Target, NTF2-related export protein from Malacalcyonacea (possibly a single domain): MASKQESRKLLAEQASQSGEEFIQLYYDTFDKRRHVVSKLYSDASSLVWNGHHIKGSDKLNEFFVSLPTTVHNIYSMDCQPVSERAVPGSTTIAVFVGGTVEYEDNKPKIFSQNFVLTAEGKVWKVVSDCFRITT

Starting nanobody, numbered sequentially along the chain: QVQLVESGGGLVQPGRSLRLSCAASGYDFDVGYDAWYRQAPGKQRELVASILLDEYTNYADSVKGRFTISRDNGKNTVYLQMNSLKPEDTAVYYCNVNNRRYWGQGTQVTVSS

This is the structural model for those sequences.
């Protein structure tokens, strides 16, 4: 049987695997199938994009499809589980991403993006998203 | 530990049908993306069909109208129904579960007289 420390280690490993899988899907979808990326978000989710607040499924889709064609390259990613005390009754992970984004073949811009993912059934959905161009 | 059980491949005559299955187990959460790829001798592996969130499908042009991808969440199984098979469909077919994380060993589909 697993100890408390072994159980915490397993949860961290599961969070890292889930984060990698989600991030790979997310940016591939964003870059290649922009019209469905909002479906990766929970209905009640919100986005802060360079300081602008966007809420609601229809508004998220409208916003995403309005952006130019993108190519994302991810250089760093960190994932950790969010304590059940912080989000009772929920399976939640935080994902921190750093990389570059190119808009319509312009020079790459450095960005950071932070996700909070929660499991709806077995499937990860974004409940909170914060994106910032840092250059 | 993750297990993928592929089935449904084989040798068939042109114009016939096959249904591939890929039953997955041993992981707790996924991203809701499953796909079938194929690789013919001397060619690169190519996407055949994908399904996102049990709803949003995508198909290679060469198989549109003949192949259908679907998922049974109760059985955690993804399917590829292949109708009107042609010799050009001969390949090893690989299931891909949870967005490229888990791959099947491949199942041979051969379409010839």
């Amino acid at each position: 049987m697993a100890s408390k420390q072994e159980s915490r280690k397993l949860l961290a490993e599961q969070a890292s695997q889930s984060g990698e899988e989600f991030i790979q899907l997310y940016y591939d979808t964003f870059d290649k199938r922009r019209h469905v990326v909002s479906k990766l978000y929970s209905d009640a989710s919100s986005l802060v994009w360079n300081g602008h607040h966007i809420k609601g499924s229809d508004k998220l889709n409208e916003f995403f499809v309005s952006l130019p064609t993108t190519v994302h390259n991810i250089y760093s990613m960190d994932c950790q589980p969010v304590s059940e005390r912080a989000v009772p009754g929920s399976t939640t992970i935080a994902v921190f991403v750093g990389g570059t984004v190119e808009y319509e073949d312009n020079k790459p811009k450095i960005f950071s993006q932070n996700f909070v993912l929660t499991a709806e059934g077995k499937v990860w959905k974004v409940v909170s998203d914060c994106f910032r161009i840092t250059t | 530990q993750v297990q993928l059980v592929e089935s449904g491949g084989g040798l068939v005559q042109p114009g016939r049908s096959l249904r591939l299955s890929c039953a997955a187990s041993g992981y707790d959460f996924d991203v809701g993306y499953d796909a079938w790829y194929r690789q013919a001798p001397g060619k690169q592996r190519e996407l055949v069909a994908s399904i996102l969130l049990d709803e949003y499908t995508n198909y290679a042009d060469s198989v549109k109208g003949r192949f259908t991808i679907s998922r049974d969440n109760g059985k955690n199984t993804v399917y590829l129904q292949m109708n009107s098979l042609k010799p050009e469909d001969t390949a090893v077919y690989y299931c891909n579960v949870n967005n490229r994380r888990y791959w099947g060993q491949g199942t041979q589909v051969t379409v010839s007289s």

The site lay mainly on target helices bearing Gln14, Glu21, Leu25 and Lys39, and extended to strand residues Thr91, Ala119 and Trp124 and neighboring loops. The nanobody contacted it with all three CDRs. All structures were generated by a model, and the effects on binding were predicted from them rather than measured. Swaps refer to the nanobody, and each round was built on and compared with the best design so far.

In the first round, p.Asp30Glu/p.Asn99Tyr increased predicted affinity and was carried forward. In CDR1, Glu30 kept the backbone hydrogen bonds to target Lys122 and Trp124, while its longer side chain added packing against Lys122 and Val123. In CDR3, Asn99 had bonded to the backbone of target Glu21 and touched Leu25; Tyr99 instead lay along Gln24, Leu25 and Asp28, hydrogen bonding to the last. Either swap may have offset the loss of binder Leu52's contact with target Leu25 and binder Asn98's bond to Glu21.

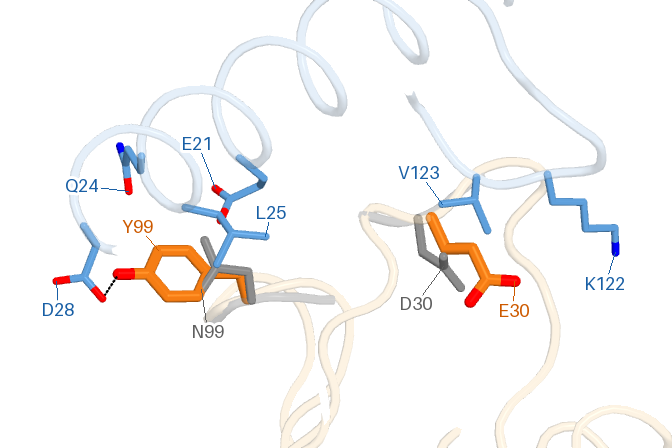
The p.Asp30Glu/p.Asn99Tyr swaps near target Glu21, Leu25, Asp28, Lys122 and Val123, with old side chains gray, new ones orange and target residues blue. Here and below, any dashes link polar atoms that lie close in one sampled model; the description keeps to bonds found in a majority of the models.

The pair p.Val31Ala/p.Tyr56Met was strongly disfavored by the calculation, and the variant could not be placed reliably. Val31 in CDR1 had rested against target Glu21, Phe22 and Leu25, and Tyr56 in CDR2 against Val36 and Lys39. Alanine may have underfilled the first patch, or flexible methionine may have been a poor substitute for a ring at the second.

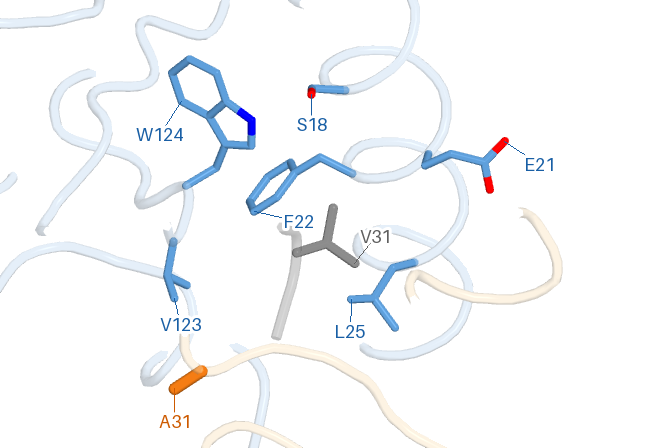
The p.Val31Ala swap, laid onto the earlier pose, near target Glu21, Phe22 and Leu25.

With p.Asp28Tyr/p.Tyr99Gln, the design ranked far lower and its binding geometry was uncertain. Binder Asp28 in CDR1 had hydrogen bonded to target Gln14. Glutamine at 99 removed the ring that had covered target Gln24 and Leu25, a plausible cost, although the bulky tyrosine at 28 could also have been responsible.

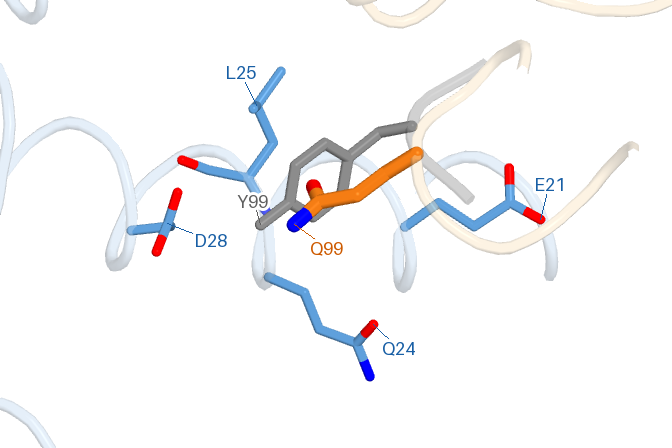
The p.Tyr99Gln swap near target Gln24, Leu25 and Asp28.

The single CDR2 swap p.Asn58Asp raised predicted affinity substantially and was retained. Both side chains only grazed target Arg33, so direct contact did not explain the gain, though a negative charge near that arginine may have helped. Elsewhere, binder Asn98 regained its hydrogen bond to target Glu21 and binder Tyr102 formed one to Gln17, while the backbone of binder Thr57 lost its bond to Arg33.

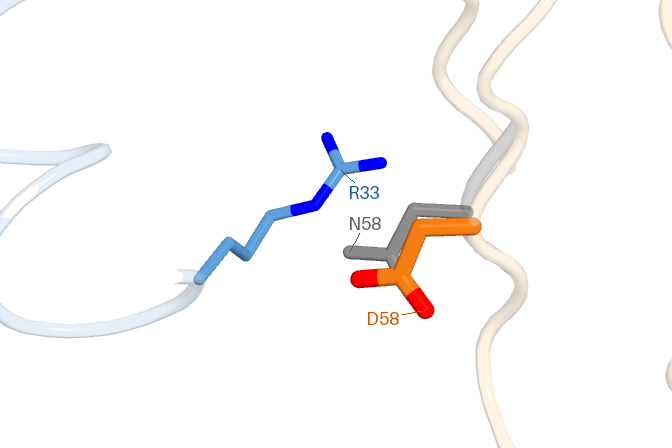
The p.Asn58Asp swap beside target Arg33.

Predicted affinity fell sharply with p.Phe29Ile/p.Arg101Asn, which yielded no dependable model of the complex. Phe29 in CDR1 had nestled among target Thr91, Ala119, Lys122 and Trp124. Arg101 in CDR3 had lain against target Gln17 and formed a salt bridge with Glu21. An aromatic ring and a positive charge were removed together, so their effects could not be separated.

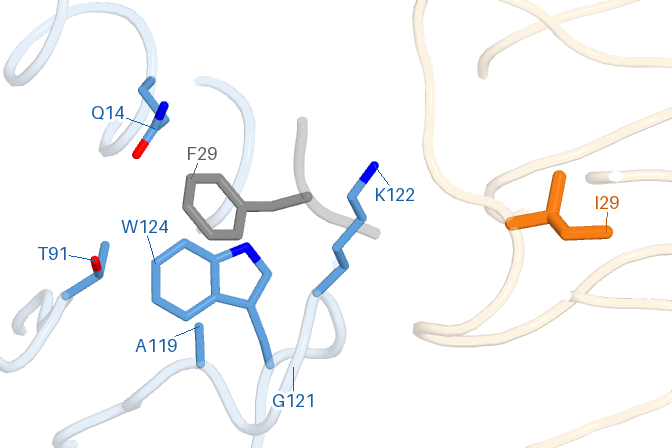
The p.Phe29Ile swap, laid onto the earlier pose, near target Thr91, Ala119, Lys122 and Trp124.

The combination p.Phe29Tyr/p.Thr57Leu left the ranking essentially unchanged and was not adopted. Tyr29 preserved the ring's packing and added a hydrogen bond to target Thr91, while CDR2 position 57 stayed marginal to Arg33. Binder Glu30 gained a salt bridge to target Lys122, but binder Arg71 came near that same positive charge and Leu52 lost contact with target Leu40. These changes may have cancelled out.

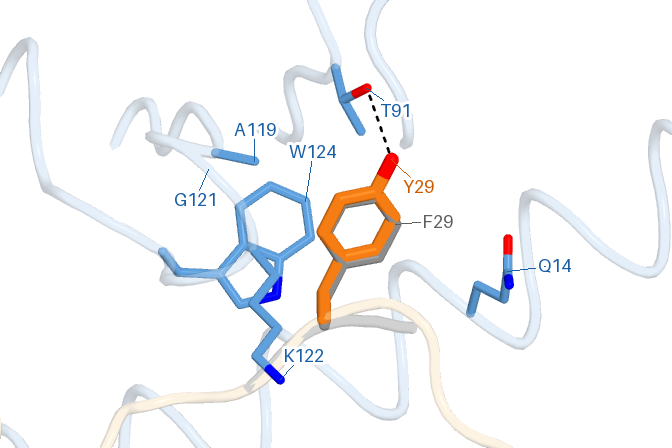
The p.Phe29Tyr swap near target Thr91, Ala119 and Trp124.

On its own, p.Tyr102Arg in CDR3 ranked lower. Tyrosine had hydrogen bonded to target Gln17, whereas arginine found no lasting partner. The bonds from binder Asn98 to target Glu21 and from binder Tyr99 to target Asp28 also disappeared, and binder Phe29 shifted from Lys122 toward Leu11, Ala15 and Ser18. The cost may therefore have extended beyond the swapped residue.

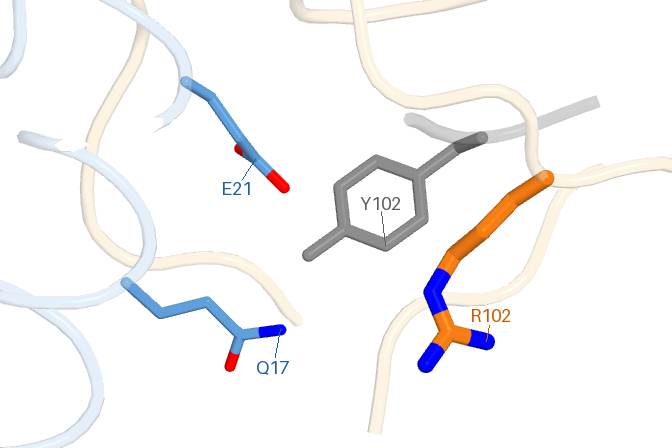
The p.Tyr102Arg swap near target Gln17 and Glu21.

For p.Tyr56Trp/p.Tyr99Glu, predicted affinity decreased markedly. Trp56 still packed against target Val36 and Lys39 but lacked Tyr56's backbone hydrogen bond to Arg33. Glu99 gave up the tyrosine's contacts with target Gln24, Leu25 and Asp28 and sat against Glu21, while binder Arg101 lost its packing on Gln17 and Glu21. Repulsion between the glutamates probably contributed, although it was not tested alone.

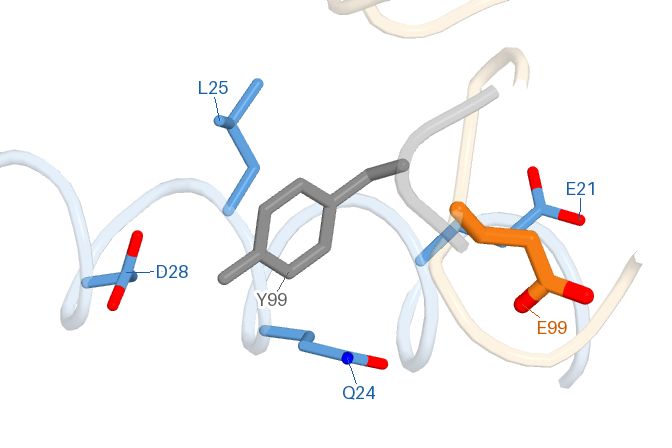
The p.Tyr99Glu swap near target Glu21, Gln24, Leu25 and Asp28.

The CDR2 pair p.Leu53Trp/p.Thr57Glu ranked far below the best design so far, with no trustworthy placement on the target. Leu53 had leaned on target Lys39, while Thr57 had only brushed Arg33. The large indole may not have fitted, but an effect of the added charge could not be excluded.

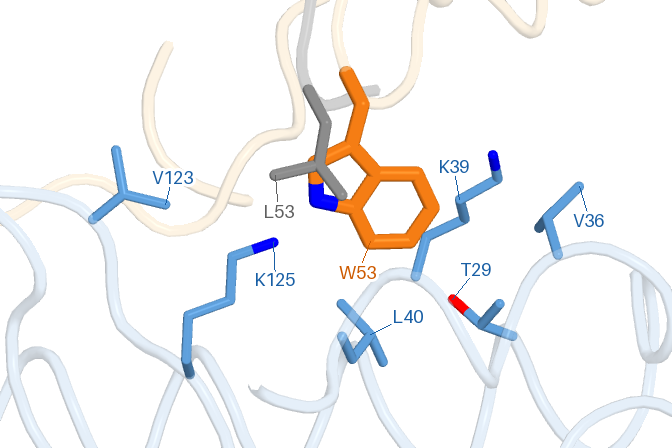
The p.Leu53Trp swap near target Val36, Lys39 and Leu40.

The calculation also heavily disfavored p.Asp28Gly/p.Ser50Lys. Glycine gave up what had become a faint contact with target Gln14, and CDR2 position 50 went from skimming target Arg33 to skimming target Asp28. Neither contact explained so large a drop. Neighbors rearranged: binder Phe29 moved from target Lys122 toward Leu11 and Ala15, Leu52 traded Leu40 for Val36, and Asn98 lost its bond to Glu21.

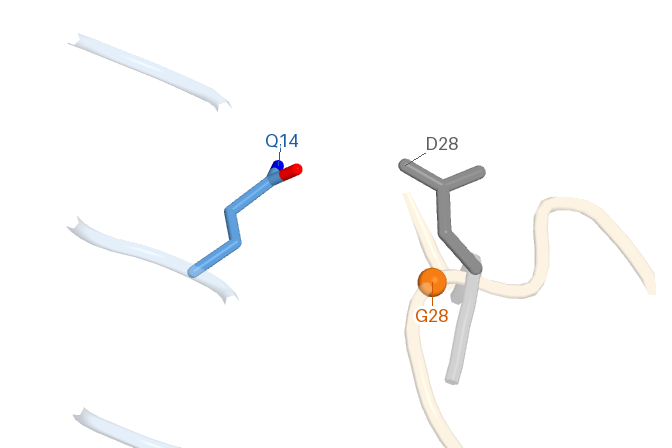
The p.Asp28Gly swap beside target Gln14.

Within CDR1, p.Phe29Pro/p.Tyr33Ile caused a large decrease in predicted affinity and left the pose unresolved. The swaps removed the ring beside target Trp124 and the ring against target Leu25. Proline may also have distorted the backbone next to binder Glu30, which had been hydrogen bonded to the target.

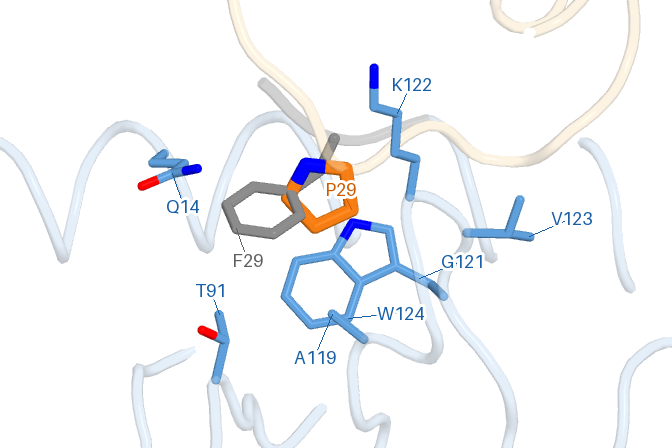
The p.Phe29Pro swap near target Thr91, Ala119, Lys122 and Trp124.

The CDR1 swap p.Gly32Gln made little difference to the ranking and was not kept. Glutamine packed against target Val123, which glycine had hardly reached. Binder Tyr27 gained a backbone hydrogen bond to target Lys122, and binder Asp28 and Phe29 reached Leu11. However, Phe29, Leu52 and Tyr56 lost their packing on target Lys122, Leu40 and Lys39, respectively, suggesting an even trade.

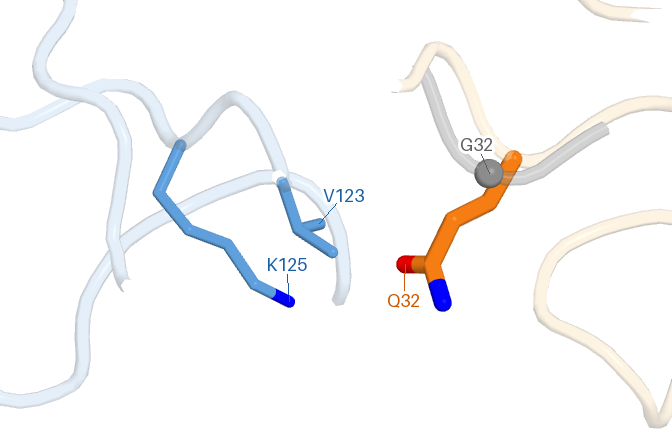
The p.Gly32Gln swap near target Val123 and Lys125.

With p.Asp28Thr/p.Asp54Gly, the design ranked higher and became the best design so far. Thr28 hydrogen bonded to target Gln14, which the aspartate had by then only grazed, while CDR2 position 54 had no persistent contact before or after. Binder Phe29 left target Lys122 and gained Leu11 and Ala15, and binder Asn98 and Tyr102 lost their bonds to Glu21 and Gln17. The restored bond to Gln14 may have helped, but neither swap was isolated.

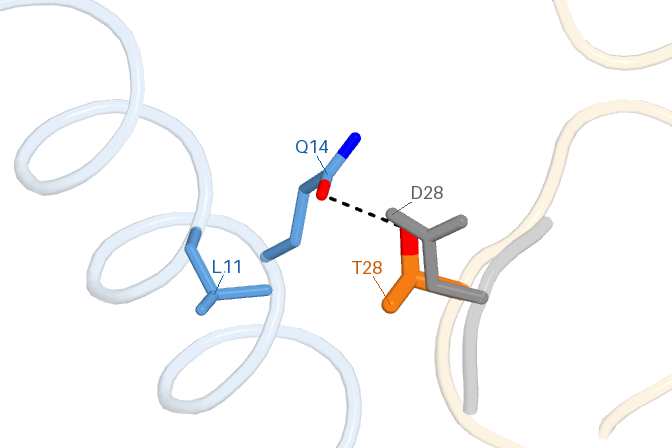
The p.Asp28Thr swap near target Leu11 and Gln14.

Predicted affinity decreased with p.Phe29Leu. Phenylalanine had spanned target Leu11, Gln14, Ala15, Thr91, Ala119 and Trp124, whereas leucine reached only Ala15 and Trp124. This single swap suggested that the pocket rewarded a broad, flat ring over hydrophobicity alone, consistent with the earlier tolerance of tyrosine.

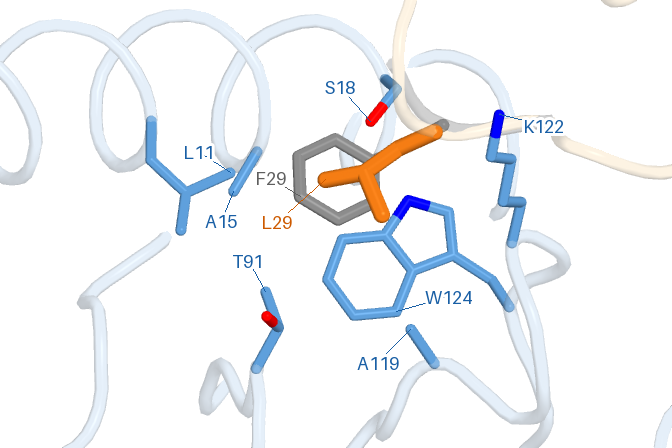
The p.Phe29Leu swap near target Leu11, Ala15, Thr91, Ala119 and Trp124.

The pair p.Val31Ile/p.Arg100Gly was disfavored by the calculation. Ile31 touched target Glu21, Phe22 and Leu25, just as valine had, and CDR3 position 100 stayed clear of the target. Binder Leu52 lost its packing on target Leu25, and binder Arg101 its hydrogen bond to Gln17. Either the extra bulk at 31 or a more flexible CDR3 could have unsettled these neighbors.

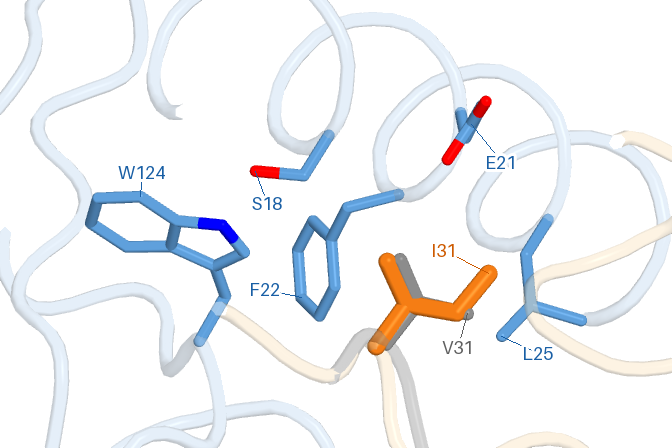
The p.Val31Ile swap near target Glu21, Phe22 and Leu25.

In CDR2, p.Leu52Phe ranked much lower. The ring kept leucine's contacts with target Leu25, Val36 and Leu40 and added Thr29, and binder Leu53 also reached Leu40. Yet binder Tyr56 lost its backbone hydrogen bond to target Arg33, and binder Tyr99 its bond to target Asp28. The larger side chain may have wedged the surfaces apart, gaining packing at the expense of polar contacts.

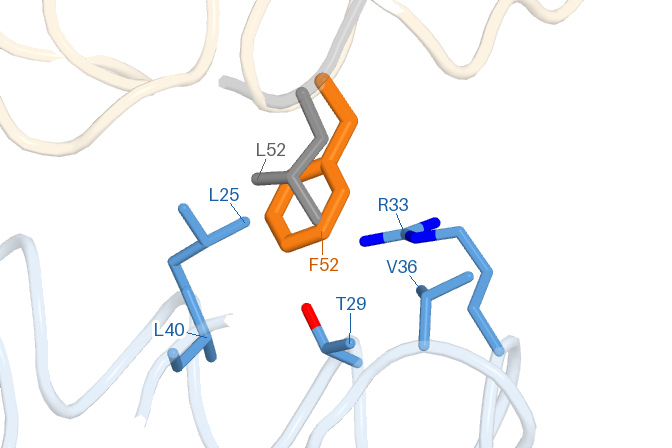
The p.Leu52Phe swap near target Leu25, Thr29, Val36 and Leu40.

A steep fall in predicted affinity followed p.Val31Pro/p.Asp34Met, and the model settled on no reliable arrangement. Asp34 in CDR1 had made no sustained target contact, whereas Val31 had sat against target Glu21, Phe22 and Leu25. Proline could have disturbed that fit, though methionine might have altered the loop indirectly.

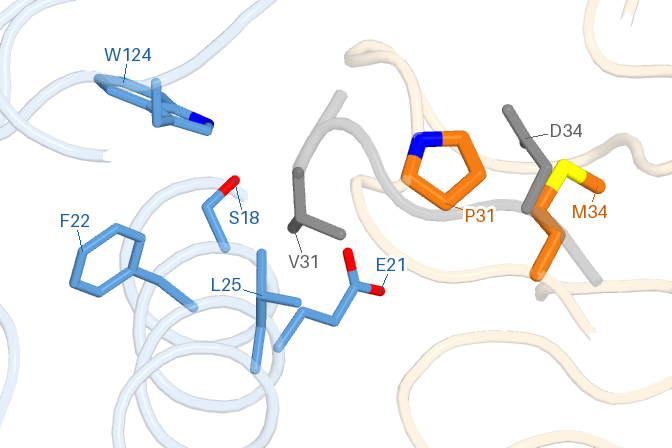
The p.Val31Pro/p.Asp34Met swaps, with target Glu21, Phe22 and Leu25.

The combination p.Val31Pro/p.Tyr99Ser likewise ranked far lower, with an uncertain pose. Serine was probably too short to replace tyrosine along target Gln24, Leu25 and Asp28. The recurrence of proline in a strongly disfavored variant cast suspicion on it without isolating its effect.

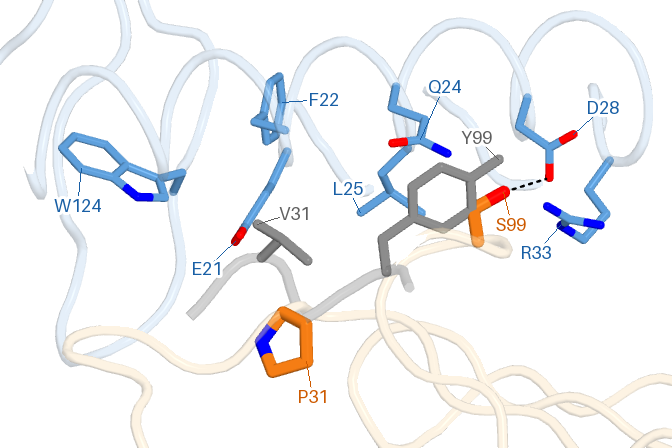
The p.Val31Pro/p.Tyr99Ser swaps near target Glu21, Phe22, Gln24, Leu25 and Asp28.

The best design overall carried p.Asp28Thr/p.Asp30Glu/p.Asp54Gly/p.Asn58Asp/p.Asn99Tyr. It ranked far higher than the starting nanobody, and its interface was predicted with confidence.

Final sequence: QVQLVESGGGLVQPGRSLRLSCAASGYTFEVGYDAWYRQAPGKQRELVASILLGEYTDYADSVKGRFTISRDNGKNTVYLQMNSLKPEDTAVYYCNVNYRRYWGQGTQVTVSS

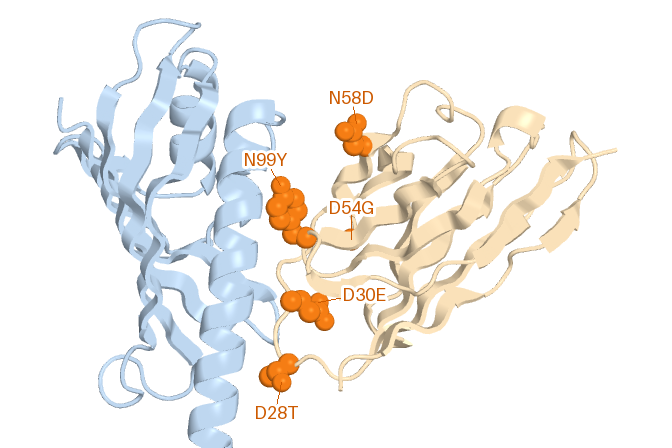
The whole final complex, with the target pale blue, the binder pale orange and side chains differing from the start as orange spheres.

Taken together, the predictions favored an aromatic ring at binder position 29 in the pocket by target Trp124, with Thr28 bonded to Gln14 and Glu30 pairing its backbone with Lys122 and Trp124. Around target Leu25, they favored compact aliphatic residues at binder positions 31 and 52, together with Tyr33 and a Tyr99 long enough to bond to target Asp28. Binder Leu53 and Tyr56 covered target Lys39. The preferred charges complemented the target, with binder Arg101 against Glu21 and binder Asp58 near Arg33.

The clearest things to avoid, shown by single swaps, were leucine at binder position 29, phenylalanine at 52 and arginine at 102. Paired swaps argued more tentatively against proline in CDR1, resizing Val31, removing the charge at 101, and replacing Tyr99 with a smaller polar or acidic residue. Added contacts did not in themselves raise predicted affinity when existing ones were displaced.